# Binder side chains on a GGDEF domain, one mutant at a time

The target is a GGDEF domain-containing protein from Pseudoalteromonas, and the binder is a 64-residue miniprotein.

Target sequence: MKKRLQKTLRECIKHNKHLVLMMIDLDKFKPINDTYGHEAGDKVLIETAHRFKTLFHEQNDMCIRLGGDEFIVARQVNTFNKAATLEQATTLLKELQQQVSISNTKTCAVGASIGIAVAPTDGTELHELMHNGDKTLYHVKETGRGKVAFYDDIKN

Starting binder sequence: MTFEVIDVDGDFIDFLLDGDDQMALYDRENNTATVYQELQIPPKFTEDDLEWAKNKVLEFIKSQ

Computed backbone of the complex, before any changes:
Amino acid sequence: MKKRLQKTLRECIKHNKHLVLMMIDLDKFKPINDTYGHEAGDKVLIETAHRFKTLFHEQNDMCIRLGGDEFIVARQVNTFNKAATLEQATTLLKELQQQVSISNTKTCAVGASIGIAVAPTDGTELHELMHNGDKTLYHVKETGRGKVAFYDDIKN
Amino acid sequence: MTFEVIDVDGDFIDFLLDGDDQMALYDRENNTATVYQELQIPPKFTEDDLEWAKNKVLEFIKSQ
């Protein structure tokens, strides 16, 4: 995993491409387990994984889980378009917030928060890029949750 | 379950968990590790498996 991420990052820098790193947290996931049990939480995570794979299915896309309710998407793009990236992340946000069937008669929903860092602008080393993505996600969670932010917009 | 370190690069640890490529990032300040797995449907590893892997990474770091 690390070698693939680092290789992709180096190739982006060498060839004037970009690596978009989205750090995602599911808001209010822990109460689902407490209210509906662990089987319901597992169904939410499985459906969440389907939603990620549906939206980020390109050969060079990487969908990564950190445990529990935290996820990363890494996408290489030839030309970085901030508006297009925001649209992609907003579509992901809306999909993640949709109701999930946890039984034949019950549904539930989670919130989601997304922080974005883009190489090379927001870092040229993997640790730096991941750190800045995480800082952006933390900012989103501290300023209301349920939204998308770019590191470039919050670093000042 | 098997655990094998393949490479170490600063605070990044590449390892195999039952033969599958995994990555960990060690946090020196808090002496913790985060295990990253490729998203799969269904998940190959449980939360307990990943907690076990995290502890193996921390044991590896202490042995260095």

Every structure and every effect on binding described here is computed; none of it comes from a laboratory measurement.

## Strand 4, at position 38

The first mutant carries a single mutation, E38L. In the starting design, the binder's E38 sits on strand 4 and forms a salt bridge with the target's R4. Leucine has no charge, so that salt bridge has to go.

As a result of E38L, predicted affinity increases. The new L38 lies against the target's M1. Nearby, the binder's D14 gains a side-chain hydrogen bond to the backbone of the target's K2, and the binder's M23 now reaches the target's L5. A likely reason is that an oily side chain suits the neighbourhood of M1 better than a charged one. E38L is carried forward, and this is now the best design so far.

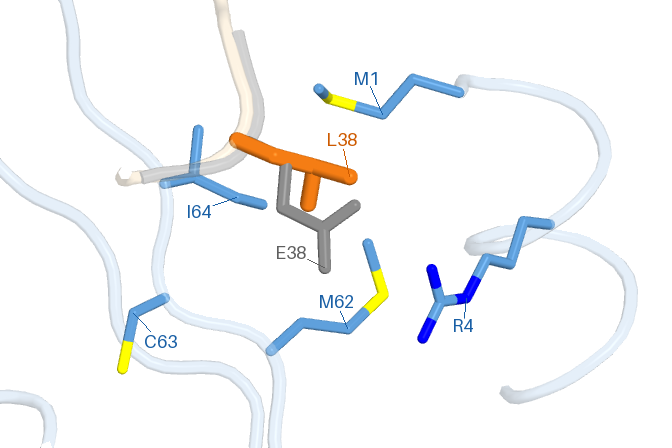
E38L on binder strand 4, with the old side chain in gray, the new one in orange and target residues M1, R4, M62, C63 and I64 in blue. The close-ups each come from a single predicted structure, whose polar contacts are dashed; the text follows the consensus of the predictions, so the two can differ.

## Strands 3 and 4

The second mutant changes M23 to glutamate. M23 is on strand 3, where its long, flexible, oily side chain touches the target's M1, K2 and L5. Glutamate is of similar length but negatively charged, which could in principle appeal to K2.

M23E probably impairs binding, and by a large margin. The model no longer places the binder on the target with any confidence, so there are no new contacts to read. The probable cause is the charge, which is poorly suited to a spot shared with M1 and L5, whatever K2 might offer. The best design so far still has M23.

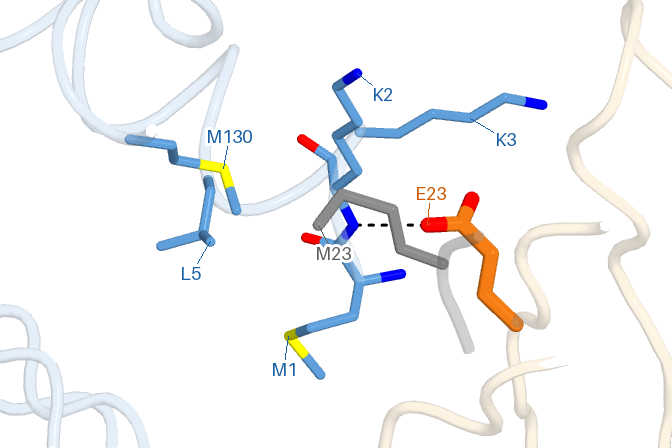
M23E on binder strand 3, with target residues M1, K2, K3, L5 and M130.

The next mutant combines D21Y, V35I and E47Y. D21, on strand 3, touches the target's M1 and makes a side-chain hydrogen bond to its backbone. V35, on strand 4, only grazes the target's R65, L66 and G67. E47, on helix 1, has just a light contact with the target's R65 and G68.

The variant with D21Y, V35I and E47Y is compared with the best design so far, and its predicted binding is judged worse. There are gains: I35 pairs backbone to backbone with the target's G67, and Y47 rests on the target's F29, G68 and D69. But Y21 hardly meets M1, the binder's D9 no longer packs against K2, and the binder's F12 loses L126 and M130. The lost hydrogen bond at position 21 may matter most, though three mutations made together cannot be separated. None is kept.

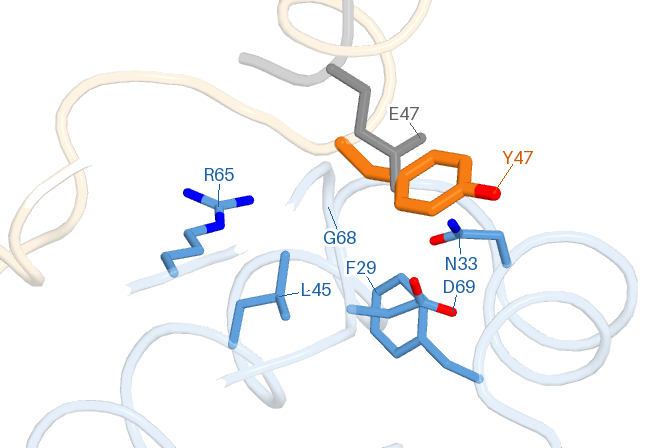
E47Y on binder helix 1, with target residues F29, N33, L45, R65, G68 and D69.

Another triple mutant brings M23W, Y36L and L39Q. M23 makes the contacts already described. Y36, on strand 4, lays its aromatic ring against the target's I64, L66, I72 and M130. L39, in the loop after that strand, nestles among the target's A49, F52, C63, R65 and F71, while its backbone hydrogen-bonds to K53 and C63.

Variant M23W, Y36L, L39Q, modelled against the target: a large predicted loss in affinity. No trustworthy arrangement of the two chains emerges. One plausible contributor is L39Q, which puts a polar group among largely oily neighbours, but the mutant does not show which change does the harm. The best design so far is unchanged.

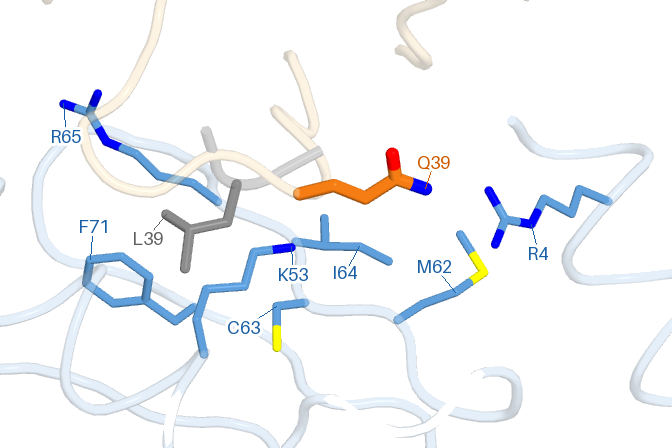
L39Q in the binder's loop, laid onto the earlier design's pose, with target residues R4, K53, M62, C63, I64, R65 and F71.

D9E and M23E come together in the following mutant. D9, on strand 1, touches the target's K2 and forms a salt bridge with it. Glutamate keeps the negative charge of D9 on a slightly longer side chain. M23 again gives up its oily contacts for a charge.

With D9E and M23E, the predicted hold of the binder on the target loosens greatly, and the modelled complex is too uncertain to interpret. M23E alone is already predicted to be this damaging, so it is explanation enough. Whether D9E helps, harms or does nothing stays unknown. Both positions keep their earlier residues.

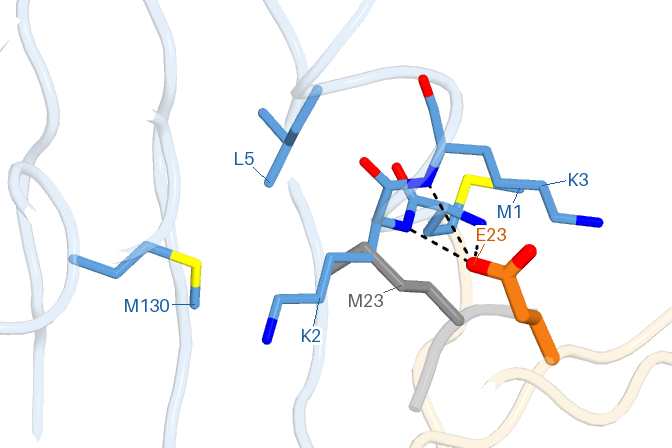
M23E on binder strand 3, from the mutant that also carries D9E, with target residues M1, K2, K3, L5 and M130.

The next pair, Y36T and Q37E, falls on neighbouring positions of strand 4. Y36 covers the target's I64, L66, I72 and M130. Q37 lies against the target's R65 and pairs with it backbone to backbone. Threonine is much smaller than tyrosine, while glutamate brings a negative charge close to an arginine.

With Y36T and Q37E, the association of this binder with the target seems to deteriorate sharply, according to the prediction. No reliable interface remains to inspect. Threonine is probably too small to cover the oily patch that tyrosine fills, but Q37E is not tested apart from it. Neither mutation is carried forward.

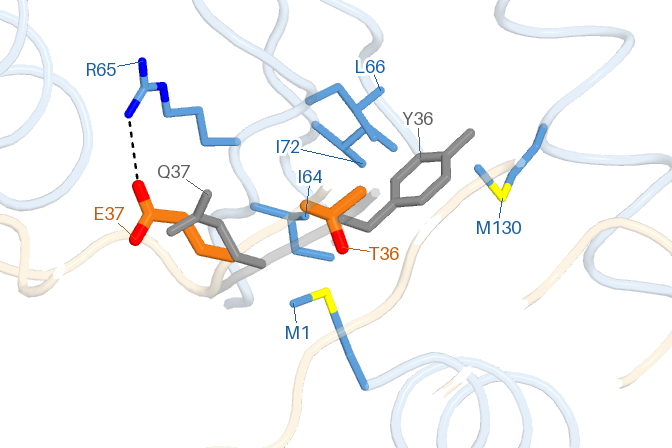
Y36T and Q37E on binder strand 4, with target residues M1, I64, R65, L66, I72 and M130.

## Strand 2, the loop and helix 1

This mutant combines F12W, Q22L and E47D. F12, on strand 2, packs against the target's K2, L126, H127 and M130. Q22, on strand 3, just brushes the target's M1. E47, on helix 1, is in slight contact with the target's R65 and G68.

As a result of F12W, Q22L and E47D, predicted affinity increases. W12 keeps all four of the target residues that F12 touched, L22 still only brushes M1, and D47 forms a salt bridge with R65. D9 loses its packing on K2. The new charge pair at R65 is an attractive explanation, but the three mutations share the credit. All three join E38L in the new best design so far.

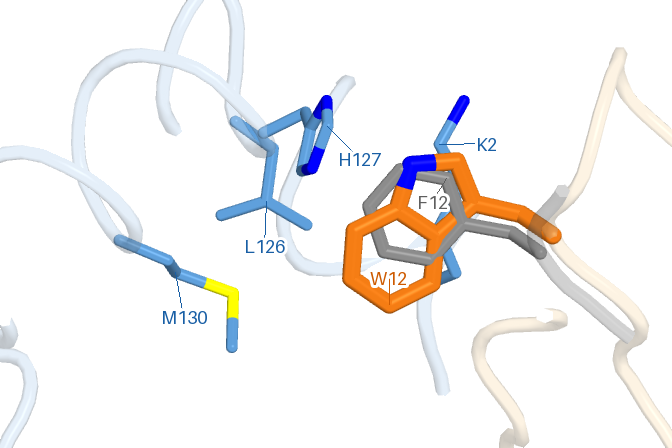
F12W on binder strand 2, with target residues K2, L126, H127 and M130.

D14Y and L39W are made together next. D14, on strand 2, touches the target's M1 and K2, and its side chain hydrogen-bonds to the backbone of M1, K2 and K3. L39 keeps its place among A49, F52, K53, C63, R65 and F71 of the target. Both replacements are large and aromatic.

D14Y with L39W probably impairs binding, and the predicted effect is large. The model cannot settle on a pose. Tyrosine lacks aspartate's negative charge, and tryptophan is far bulkier than leucine; either could be at fault, or both. D14 and L39 stay.

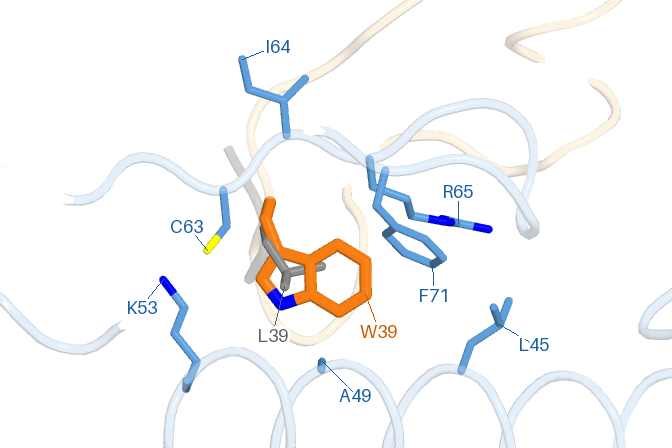
L39W in the binder's loop, with target residues L45, A49, K53, C63, I64, R65 and F71.

## Strand 3 and its neighbours

M23L is a single mutation, and a gentle one on paper: one oily side chain replaces another. M23 still touches the target's M1, K2 and L5.

The M23L variant is weighed against the best design so far, and its predicted binding is judged far worse. Here the interface can still be read. L23 keeps M1 and K2 but loses L5, and D14 loses its hydrogen bonds to the backbone of M1 and K2. The binder's Y36 gains a contact with M1, evidently without making up the difference. Leucine is oily but shorter than methionine, which may be why L5 is lost. M23 remains.

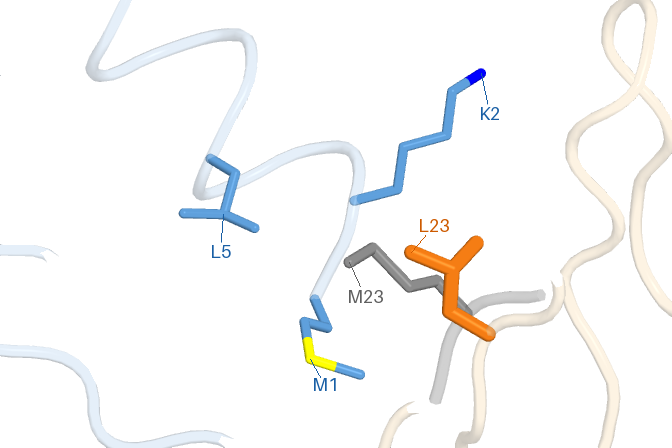
M23L on binder strand 3, with target residues M1, K2 and L5.

The next mutant carries D7T, D21E and L39F. D7, on strand 1, barely meets the target's K3. D21 holds the backbone of M1 through its side chain. L39 fills the same loop site as before.

Variant D7T, D21E, L39F, modelled against the target: a large predicted loss in affinity. The placement of the binder is no longer dependable. Phenylalanine is larger than leucine and may crowd the site, but D21E also changes a residue that holds the target, so the cause stays open. All three mutations are dropped.

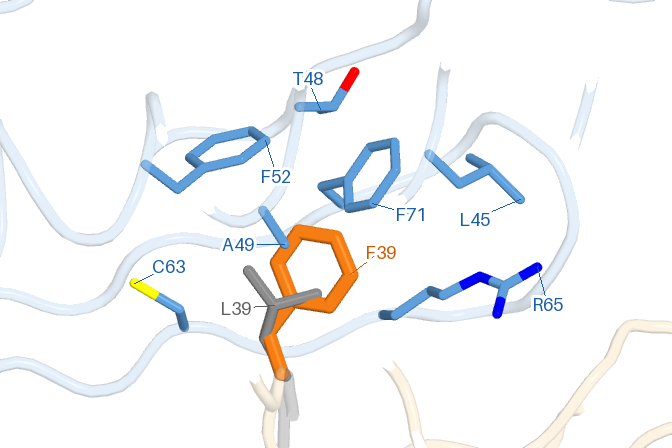
L39F in the binder's loop, with target residues L45, T48, A49, F52, C63, R65 and F71.

D21N and L22E sit side by side on strand 3. D21 touches M1 and hydrogen-bonds to its backbone, while L22 only skims the same target residue. Asparagine is almost the same size as aspartate but uncharged.

With D21N and L22E, the predicted hold of the binder on the target loosens, a plain loss rather than a collapse. N21 and E22 each make only faint contact with M1, and D14 loses its hydrogen bonds to the backbone of M1 and K2. Elsewhere there are gains: the binder's P42 packs on the target's I46, the backbone of F45 hydrogen-bonds to R65, and the side chain of D47 does so to the backbone of G68. Losing the negative charge at position 21 may weaken the grip on M1, though L22E could contribute. D21 and L22 are retained.

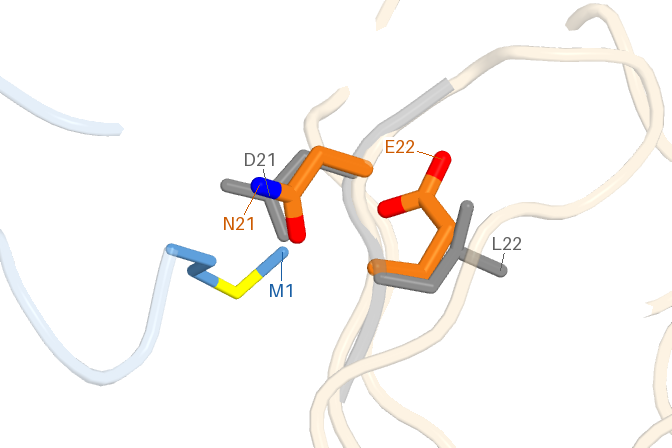
D21N and L22E on binder strand 3, with target residue M1.

Another mutant joins M23I, L38V and P43W. M23 contacts M1, K2 and L5 of the target, and L38 rests on M1. P43, in the loop before helix 1, lightly touches the target's I46 and R65.

With M23I, L38V and P43W, the association of this binder with the target seems to deteriorate severely, again as a prediction. No convincing complex is produced. Isoleucine is shorter than methionine, as leucine is, so M23I is a reasonable suspect, but the other two changes are not cleared. The best design so far stands.

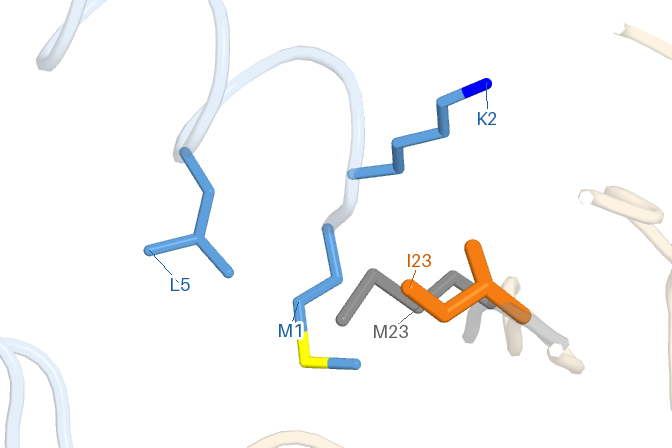
M23I on binder strand 3, with target residues M1, K2 and L5.

L22P, Y36Q and P43E form the next combination. L22 brushes M1, Y36 spreads over I64, L66, I72 and M130, and P43 lightly touches I46 and R65, all on the target.

As a result of L22P, Y36Q and P43E, predicted affinity decreases greatly. The interface cannot be modelled with confidence. Glutamine is polar and has no aromatic ring, so it is probably a poor cover for Y36's oily patch. The other two mutations may also do harm. None is adopted.

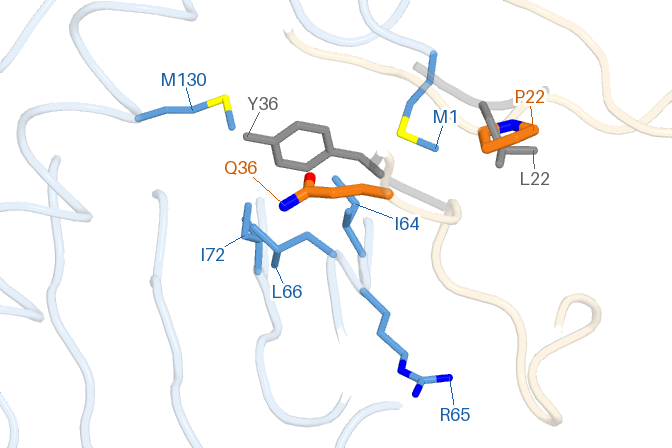
Y36Q and L22P, laid onto the earlier design's pose, with target residues M1, I64, R65, L66, I72 and M130.

D7L, M23V and L39A make up another triple mutant. D7 has its faint contact with K3, M23 reaches M1, K2 and L5, and L39 fills its site among the target's A49, F52, K53, C63, R65 and F71.

The combination of D7L, M23V and L39A probably impairs binding, with a large predicted effect. No firm pose survives. Valine and alanine are both smaller than the residues they replace, so lost contact at either site could be responsible. The earlier residues remain at all three positions.

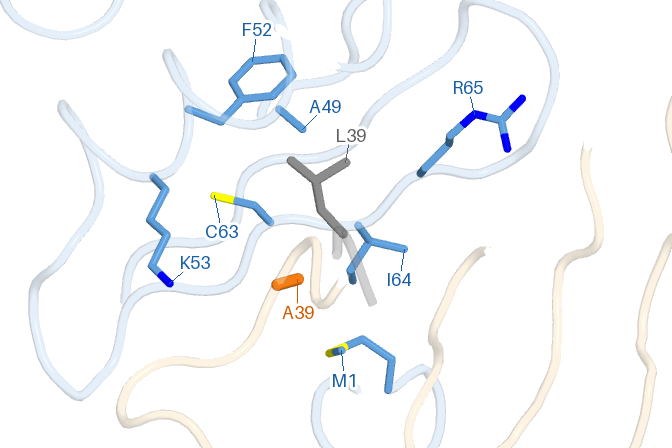
L39A in the binder's loop, with target residues M1, A49, F52, K53, C63, I64 and R65.

## Positions away from the target

I6T and L50I are made together. I6 is on strand 1 and L50 on helix 1, and neither has a lasting contact with the target.

The variant with I6T and L50I is compared with the best design so far, and its predicted binding is judged better. T6 and I50 do not touch the target either, so the contacts do not explain the gain, and the two mutations are not separated. Both are carried forward.

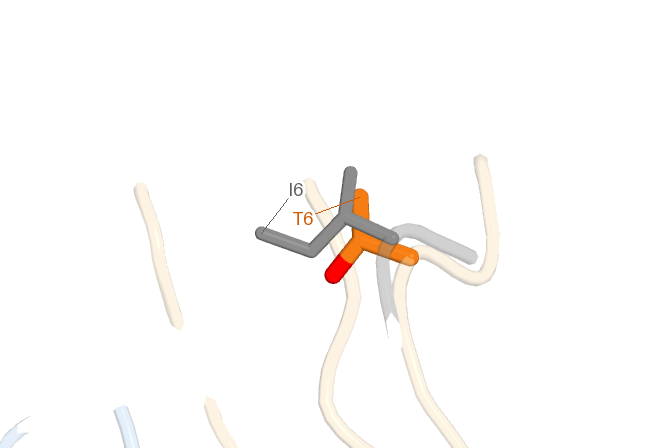
I6T on binder strand 1, with no target residue close enough to be drawn.

## The M1 side of strand 3

L22M swaps one oily side chain for another. L22 makes only a marginal contact with the target's M1.

Variant L22M, modelled against the target: no real change in predicted affinity. M22 touches M1 just as lightly, which fits the flat result. The best design so far keeps L22.

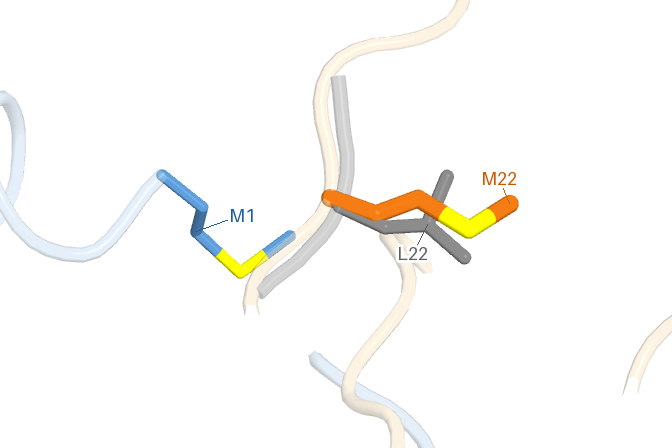
L22M on binder strand 3, with target residue M1.

## The final design

The overall best is the design that carries E38L, F12W, Q22L, E47D, I6T and L50I. Its predicted binding is far better than that of the starting design, and its interface is modelled with confidence.

Final binder sequence: MTFEVTDVDGDWIDFLLDGDDLMALYDRENNTATVYQLLQIPPKFTDDDIEWAKNKVLEFIKSQ

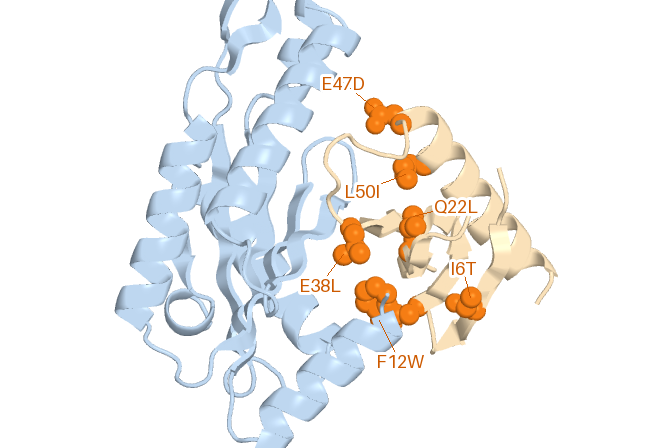
The whole final complex, with the target in pale blue, the binder in pale orange and the side chains that differ from the start as orange spheres.

## What this target wants from a binder

For the target's first residues, the predictions favor a long, oily, unbranched side chain at binder position 23. Methionine there reaches M1, K2 and L5, and both single replacements, glutamate and leucine, are predicted to be far worse. Tryptophan, isoleucine and valine appear only in failing combinations. Around it, negatively charged side chains look valuable: D14 and D21 hold the target's backbone, and D9 pairs with K2. Every mutant that changes D21 is predicted to lose affinity, but always alongside other mutations, and D14 and D9 are likewise never tested alone.

At position 38, leucine against M1 is favored over glutamate, the clearest single gain. Position 22 seems tolerant of leucine or methionine, as its contact is slight.

Over I64, L66, I72 and M130, the predictions favor a broad aromatic side chain, supplied by Y36. At position 39, a medium-sized oily side chain looks best among A49, F52, C63 and F71. Leucine, threonine and glutamine at 36, and glutamine, tryptophan, phenylalanine and alanine at 39, all occur in mutants predicted to be far worse, though never alone.

Near R65, a short acidic side chain at position 47 is promising, since D47 forms a salt bridge there, but its gain is shared with W12 and L22. Q37 adds backbone pairing with R65, which is worth preserving.

What to avoid, on these predictions, is a charge at position 23, the loss of the acids that hold M1 and K2, and changes of size or polarity at 36 and 39. The gain from I6T and L50I is a reminder that residues beyond the interface can matter too, even when the contacts do not say why.